Substitutions in a minibinder against a prefoldin subunit

The target is prefoldin subunit 5-like isoform X1 from Pollicipes pollicipes.

Target sequence: MGVWVVRSQHTSKMESQGSGKMQTIEIDKLNVQQLNQMRQQLDQEVGLFNDSLQQLKMAQQKFAESLDSVEQLTPEKSGKDILVPLTASMYVPGRLVDPEHVLVDVGTGYYLEKTTAGAREYFKRRIKFVTEQMEKLQTIGMEKQRLRDAIQETLEAKMHQLAAQQQAAQKAAS

Starting binder sequence: DEESEEEIKDIVEQIEEMRAILKDRLAQAIESGNPEDFDQALEEFREQMEIAMELIKQLIEALEEE

A model of the two together, with the target as the first chain:
Amino acid sequence: MGVWVVRSQHTSKMESQGSGKMQTIEIDKLNVQQLNQMRQQLDQEVGLFNDSLQQLKMAQQKFAESLDSVEQLTPEKSGKDILVPLTASMYVPGRLVDPEHVLVDVGTGYYLEKTTAGAREYFKRRIKFVTEQMEKLQTIGMEKQRLRDAIQETLEAKMHQLAAQQQAAQKAAS
Amino acid sequence: DEESEEEIKDIVEQIEEMRAILKDRLAQAIESGNPEDFDQALEEFREQMEIAMELIKQLIEALEEE
């Protein structure tokens, strides 16, 4: 009764056209013990994926903070020593030359000149890239949750069916 | 930076492929009706979860580095 169809949001049209093979996992063929084992495994996997996605979101927020730091470089800070984000986790000493240029101290007496527009584009691109990867992983986690829920429904239905069969057998024996 | 992004993309692709392979293997084990095939597929699920957790840890570390 509880047939679970698995599909990916990103490739779902191809899989939904696939008839009755890999798309239709026949969880109705599993017994109560197998269903319970699978549910326990999926509960663990869903929890681990959700924890991992939250950690990735925290890393993404660090990129957003770096972008905000670059956007705060205004003309009144020209000629001042500042901390320049090179990555979400690494800030190096530098100096704003004008609104469009920053000198970055590379620690050897050598300075690299970078544009503020280039820095903004860099962090915006990194945020977009991380978001796209997180969405792929979130899709996997949601599919695991849906399978877990379908297994739970099938498990409950089989337990009711087993109880009804036991009652019927007892009545017939009387 | 581009090397870091390619590494992250490769990690996510490995996770996606691993999921697809495990889904197929589970479906085949259920279709066969052989309890030994189901037990083997479930054990492979457990092993692949450990690998996926290590890959995600590597992903997070790559994101926090340059």

All structures and outcomes here are computed predictions, not measurements.

The first candidate makes K23L in binder helix 1, where lysine only grazes target E15, I25 and E143. The predicted effect on binding is favorable, and this becomes the baseline. Leucine rests against target I25, while binder E16 gains contact with target I140 and binder E66 forms a salt bridge with target R126. The nonpolar pairing may help, though so may these more distant changes.

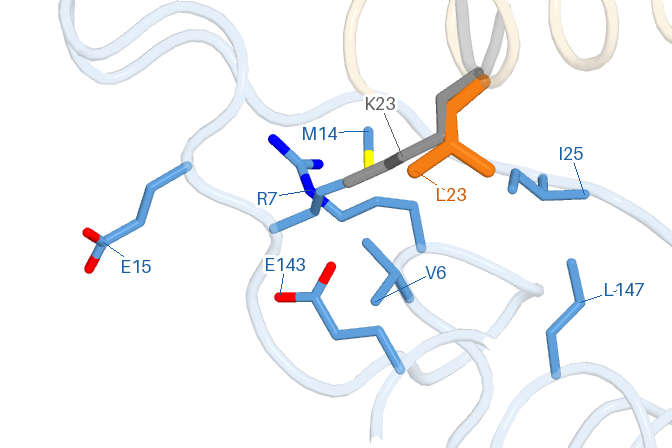
K23L, with the old side chain gray, the new one orange, and target residues including E15, I25 and E143 blue. These views use one predicted model apiece and draw its polar contacts as dashes; the text goes by what most predictions agree on, which may be fewer bonds.

Next, D1L at the binder's tip accompanies M49Y in helix 2. D1 brushes target Y122 and R126, and M49 lies against target Q44, E45 and L48. Set against the baseline, the variant's predicted binding is inferior. Leucine meets Y122, but tyrosine loses Q44, perhaps because its rigid ring fits poorly. Either substitution could be responsible.

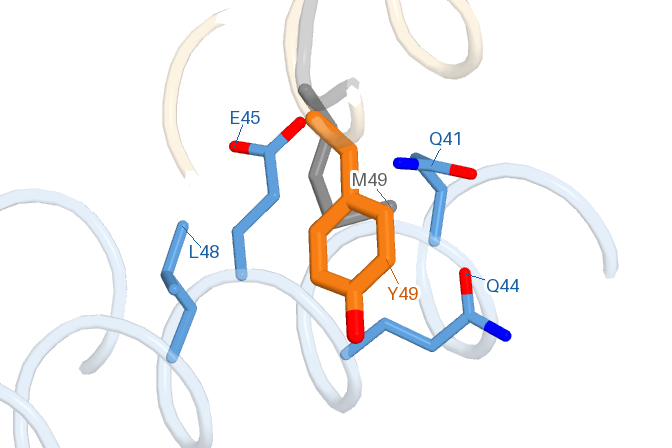
M49Y beside target Q41, Q44, E45 and L48.

M49L alone replaces the same methionine along target Q44, E45 and L48. This sequence is predicted to bind more loosely. Leucine trades Q44 for target F49, and the binder shifts, losing contacts with target Q41, S52 and L137. A branched side chain may be unable to follow methionine's path across this surface.

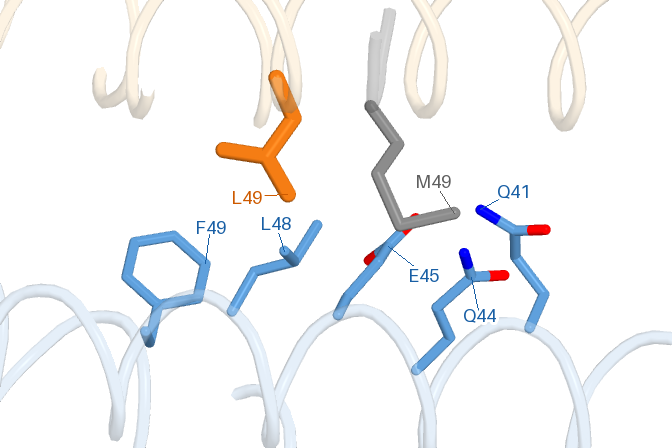
M49L beside target Q44, E45, L48 and F49.

F38T and D39E alter helix 2, where F38 leans on target L30 and Q34, and D39 skims target Q37. The binder bearing both is predicted to perform like the baseline, which is retained. Threonine makes little contact, but glutamate hydrogen-bonds to Q34, possibly offsetting the lost ring.

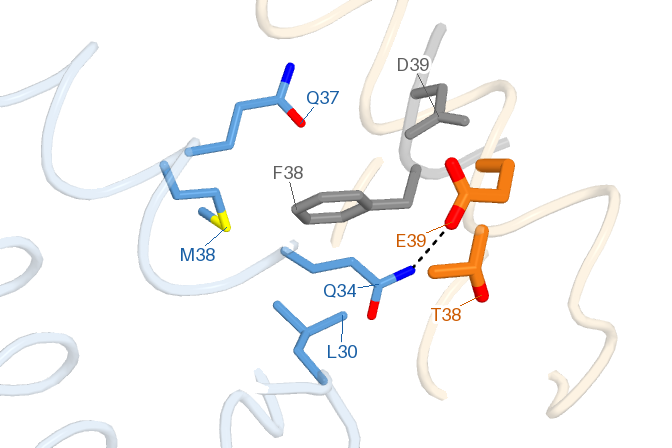
F38T and D39E with target L30, Q34, Q37 and M38.

Near the end of helix 2, L63I changes a leucine just within reach of target L56, F63 and V130. Its computed effect on binding is neutral, so it is not kept. Isoleucine engages L56 and V130 more fully, but gains and losses elsewhere seem to leave no net benefit.

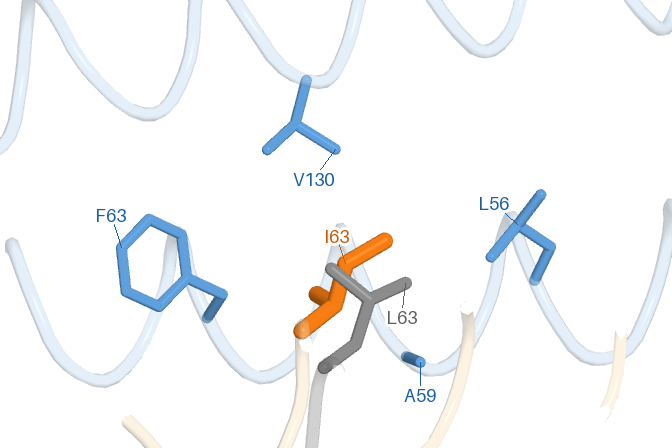
L63I among target L56, A59, F63 and V130.

F38W enlarges the binder ring that covers target L30 and Q34. Modelled binding is about the same as the baseline's, and phenylalanine stays. Tryptophan adds contact with target M38 and a hydrogen bond to target Q37. Contacts lost with target L48, K136 and L137 may cancel that gain.

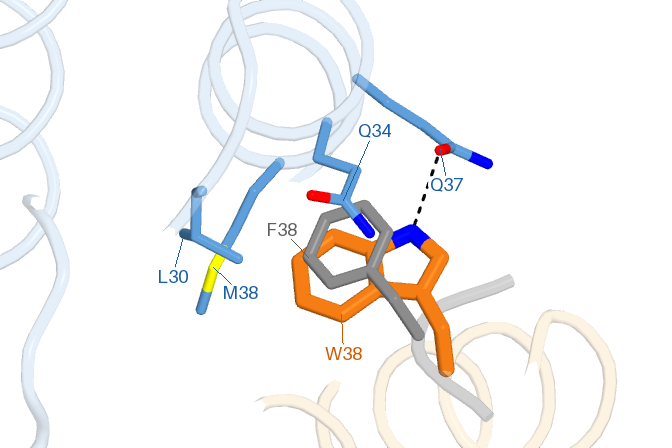
F38W with target L30, Q34, Q37 and M38.

Another candidate combines E16Y in helix 1 with F38A. E16 lies against target K136 and I140, and F38 against target L30 and Q34. The sequence is expected to bind more loosely. Tyrosine keeps only I140, and alanine makes no lasting contact. Removing an acid beside K136 and uncovering L30 are both plausible costs.

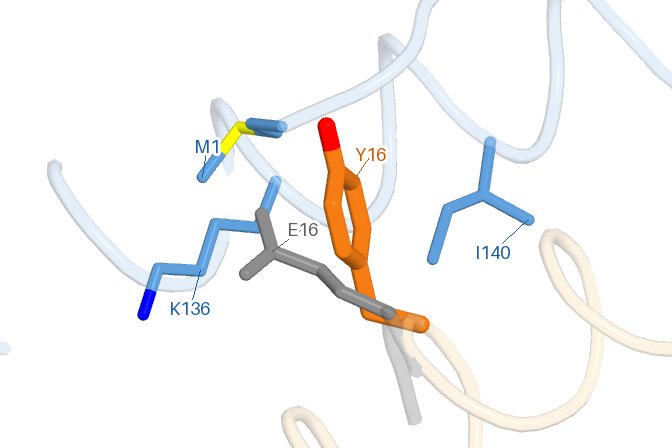
E16Y near target M1, K136 and I140.

A27M lengthens a helix 1 residue that lightly touches target T24 and I25. This binder is predicted to underperform the baseline by a wide margin. It cannot be placed reliably on the target, so its contacts offer no explanation. There may simply be too little room for methionine.

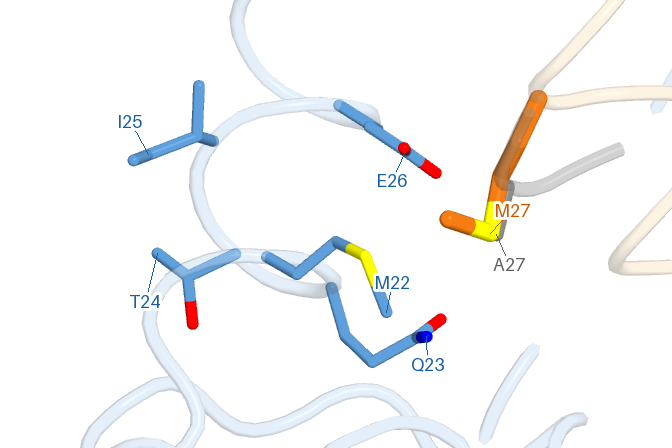
A27M beside target Q23, T24, I25 and E26.

E66D shortens the binder's terminal residue, which forms a salt bridge with target R126. The predicted effect on binding is negligible, and the baseline stands. Aspartate keeps the bridge and nestles against R126, suggesting that either acid can serve here.

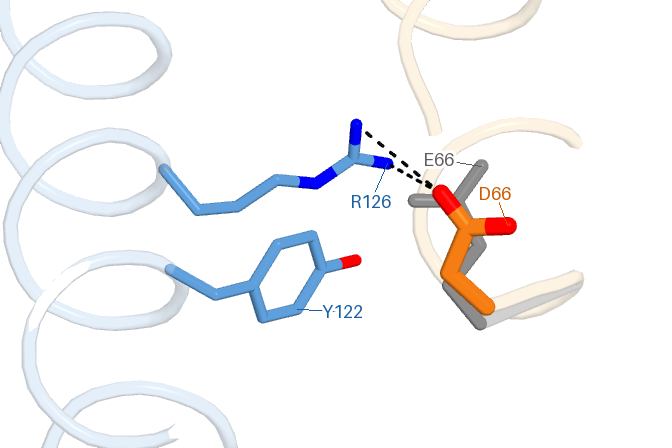
E66D with target Y122 and R126.

M49Y now appears alone, replacing the methionine that spans target Q44, E45 and L48. Its computed binding is inferior to the baseline's, so it needs no help from D1L to cause a loss. Tyrosine again gives up Q44, and binder F45 leaves target Q41. Together with M49L, this suggests that the site suits a flexible, unbranched side chain.

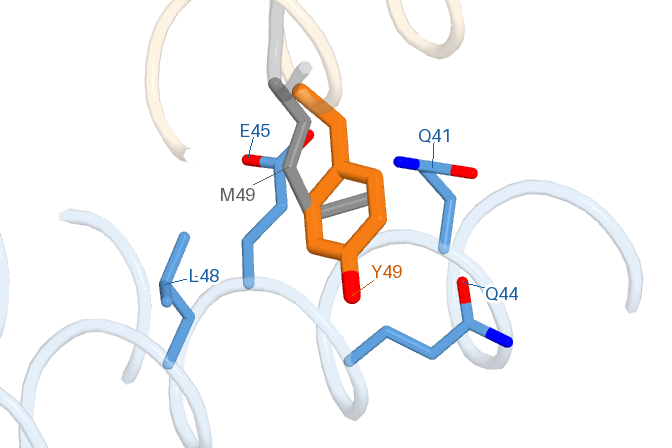
M49Y among target Q41, Q44, E45 and L48.

E16R reverses the charge of the binder residue touching target K136 and I140. The sequence is predicted to bind less tightly. Arginine retains I140 but puts positive charge near K136, while binder R19 comes close to target K144. Repulsion between like charges is the likely cost.

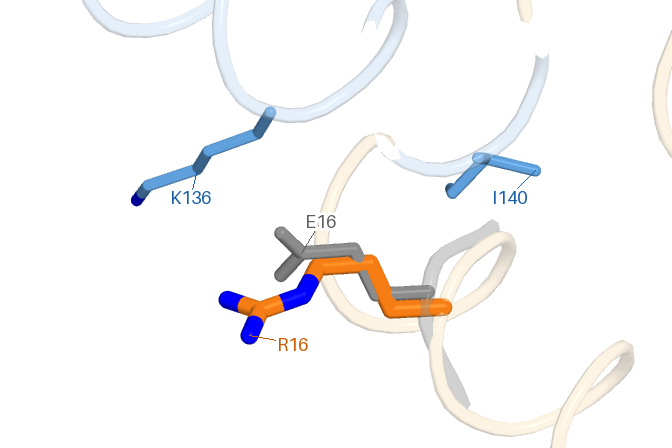
E16R beside target K136 and I140.

R19H replaces a helix 1 arginine that contacts target I140 and forms a salt bridge with target E143. This binder is predicted to outperform the baseline and takes its place. Histidine sits against I140, E143 and target K144, hydrogen-bonding to the latter two. A compact, mostly neutral ring probably suits these neighboring opposite charges better than arginine does.

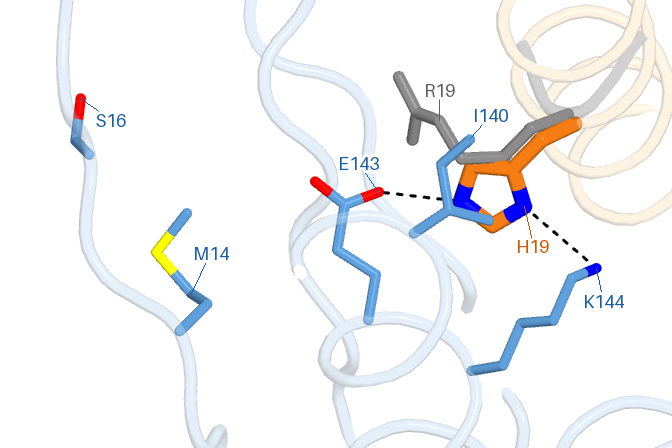
R19H with target I140, E143 and K144.

E5W and E16Y replace two helix 1 acids. E5 forms salt bridges with target R125 and R126 and touches target F129, while E16 meets target K136 and I140. Their predicted effect on binding is unfavorable. Tryptophan contacts target F63, R126 and F129, and tyrosine adds target T139, but the bridges vanish, as does binder H19's hydrogen bond to target K144. Extra aromatic surface apparently fails to repay the lost polar interactions.

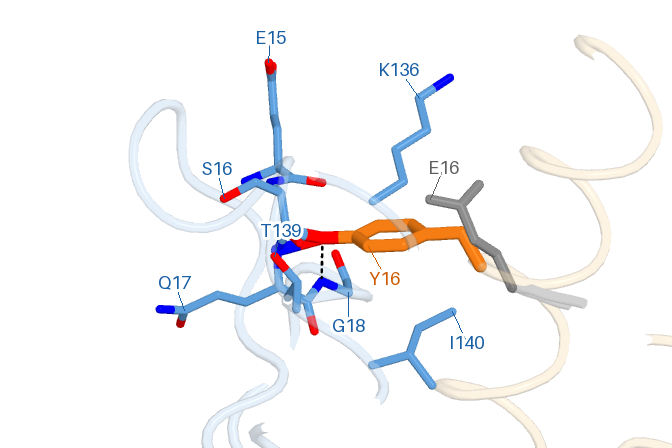
E16Y near target K136, T139 and I140.

E16Q neutralizes the acid beside target K136 and I140, while H19R removes the histidine engaging target I140, E143 and K144. Against the baseline, predicted binding is inferior. Glutamine swaps I140 for target M1, and arginine bridges to E143 but loses K144. Undoing R19H could explain the result, leaving glutamine's share uncertain.

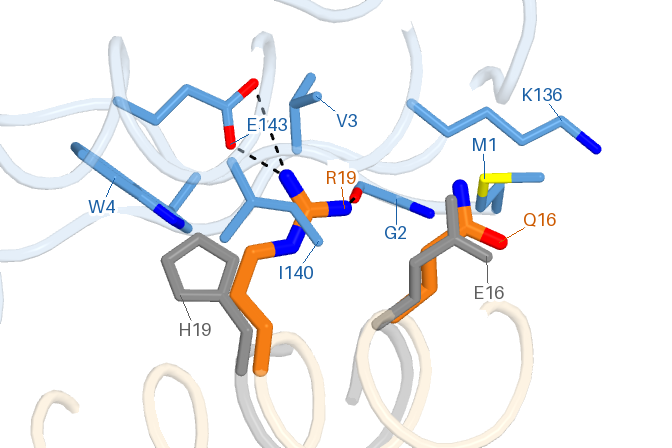
H19R and E16Q with target M1, K136, I140 and E143.

A20E and I56L change one residue in each helix. A20 grazes target W4, and I56 rests on target S52. The sequence is predicted to bind more tightly and becomes the baseline. Glutamate only brushes target Q23, whereas leucine reaches target L137, which binder V12 now also touches in place of binder I15. This nonpolar grouping may be the benefit, but neither substitution is tested alone.

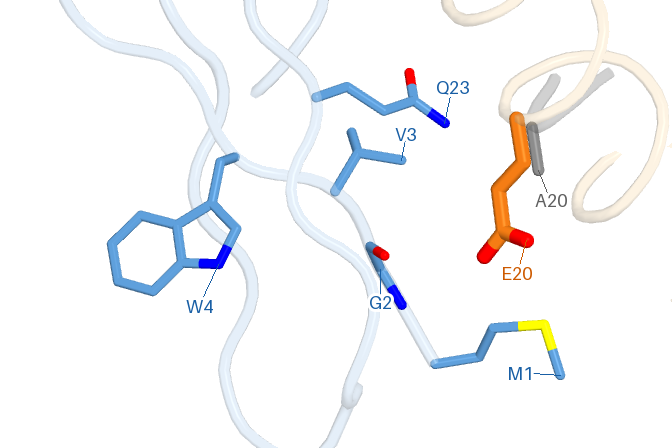
A20E near target V3, W4 and Q23.

L23K and L42M replace leucines that contact target I25 and target Q37, M38 and Q41, respectively. The binder is expected to perform like the baseline, which stays. Methionine keeps the same partners, while lysine finds target W4 and a salt bridge with target E143. Lysine lacks these interactions in the starting design, which may explain why leucine's earlier advantage does not show here.

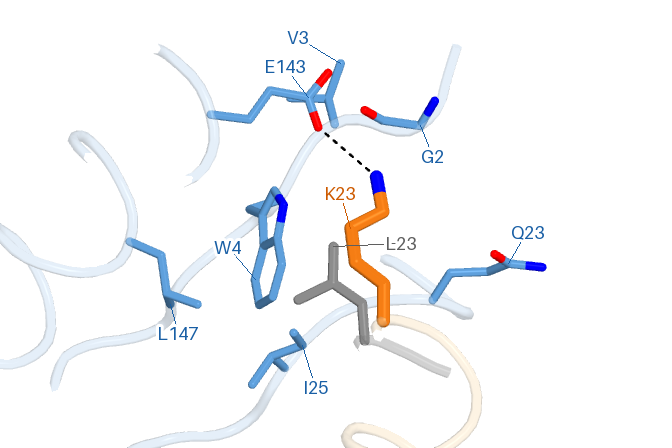
L23K with target W4, I25 and E143.

L23T comes with D24G in helix 1. L23 touches target I25, while D24 makes a salt bridge with target K21 and a backbone hydrogen bond with target Q23. The computed effect on binding is neutral, and neither is kept. Threonine holds I25 and adds target W4, perhaps compensating for glycine, which scarcely reaches Q23.

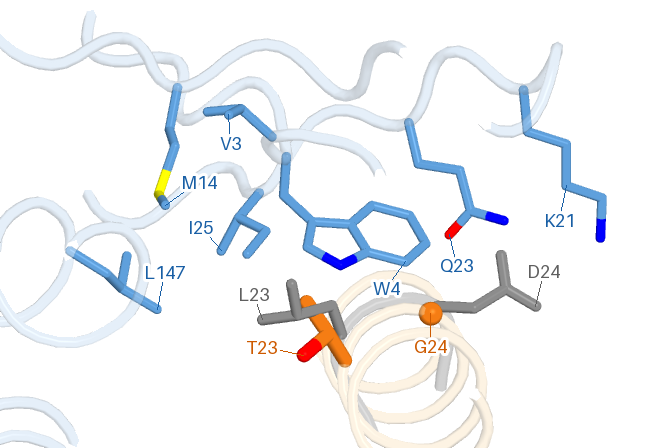
L23T and D24G among target W4, K21, Q23 and I25.

L42Y and E64Q lie in helix 2. L42 contacts target Q37, M38 and Q41, while E64 touches target A59 and makes a backbone hydrogen bond with target S89. Predicted binding roughly matches the baseline's, so the pair is set aside. Tyrosine loses Q37, while glutamine keeps both partners and hydrogen-bonds to the backbone of target Q55, possibly an even trade.

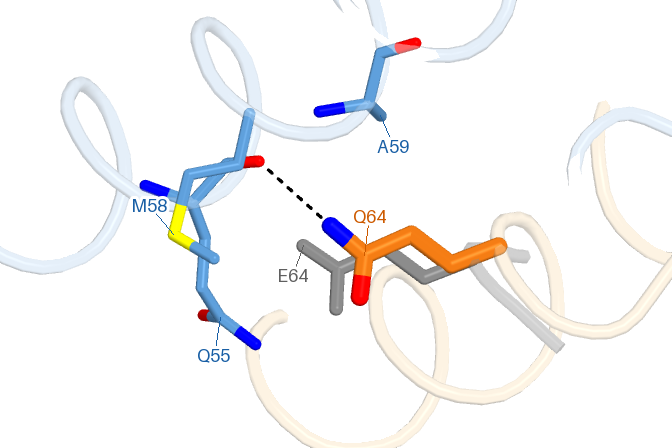
E64Q beside target Q55, M58 and A59.

The best design carries K23L, R19H, A20E and I56L. Its predicted binding is far better than the starting design's, and its interface is modelled with confidence.

Final binder sequence: DEESEEEIKDIVEQIEEMHEILLDRLAQAIESGNPEDFDQALEEFREQMEIAMELLKQLIEALEEE

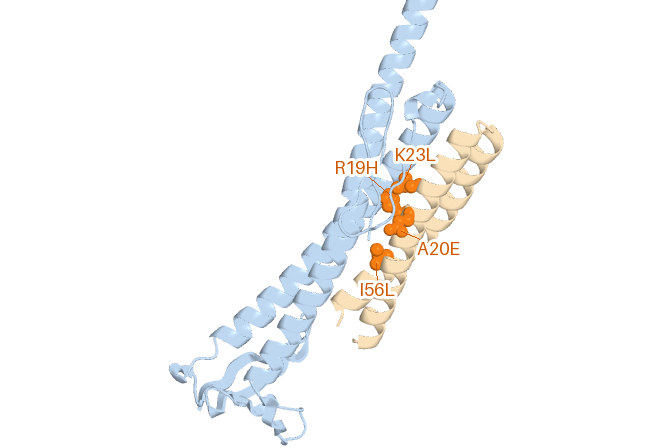
The final complex, with the target pale blue, the binder pale orange and the substituted side chains as orange spheres.

For this target, the predictions favor nonpolar contact along both binder helices. In helix 1, I8, V12 and I15 meet target F129, L137 and F49, while L23, L26 and I30 cover target I25, M38 and L30. In helix 2, F38 and L42 gather around target M38, and M49, M53, L56 and I60 continue across target F49, L48, L137 and L56. Methionine is preferred at binder position 49, and leucine at 56 is favored together with glutamate at 20.

Among polar binder residues, the predictions favor histidine at 19 beside target E143 and K144, glutamate at 16 beside target K136, and probably acids at 5 and 66 facing target R126. Binder positions 23, 38, 42, 63 and 64 accept some alternatives, although several are tested only in pairs. The predictions argue against methionine in place of the small A27, leucine or tyrosine at 49, arginine at 16 or 19, and trading the acids at 5 and 16 together for aromatic rings.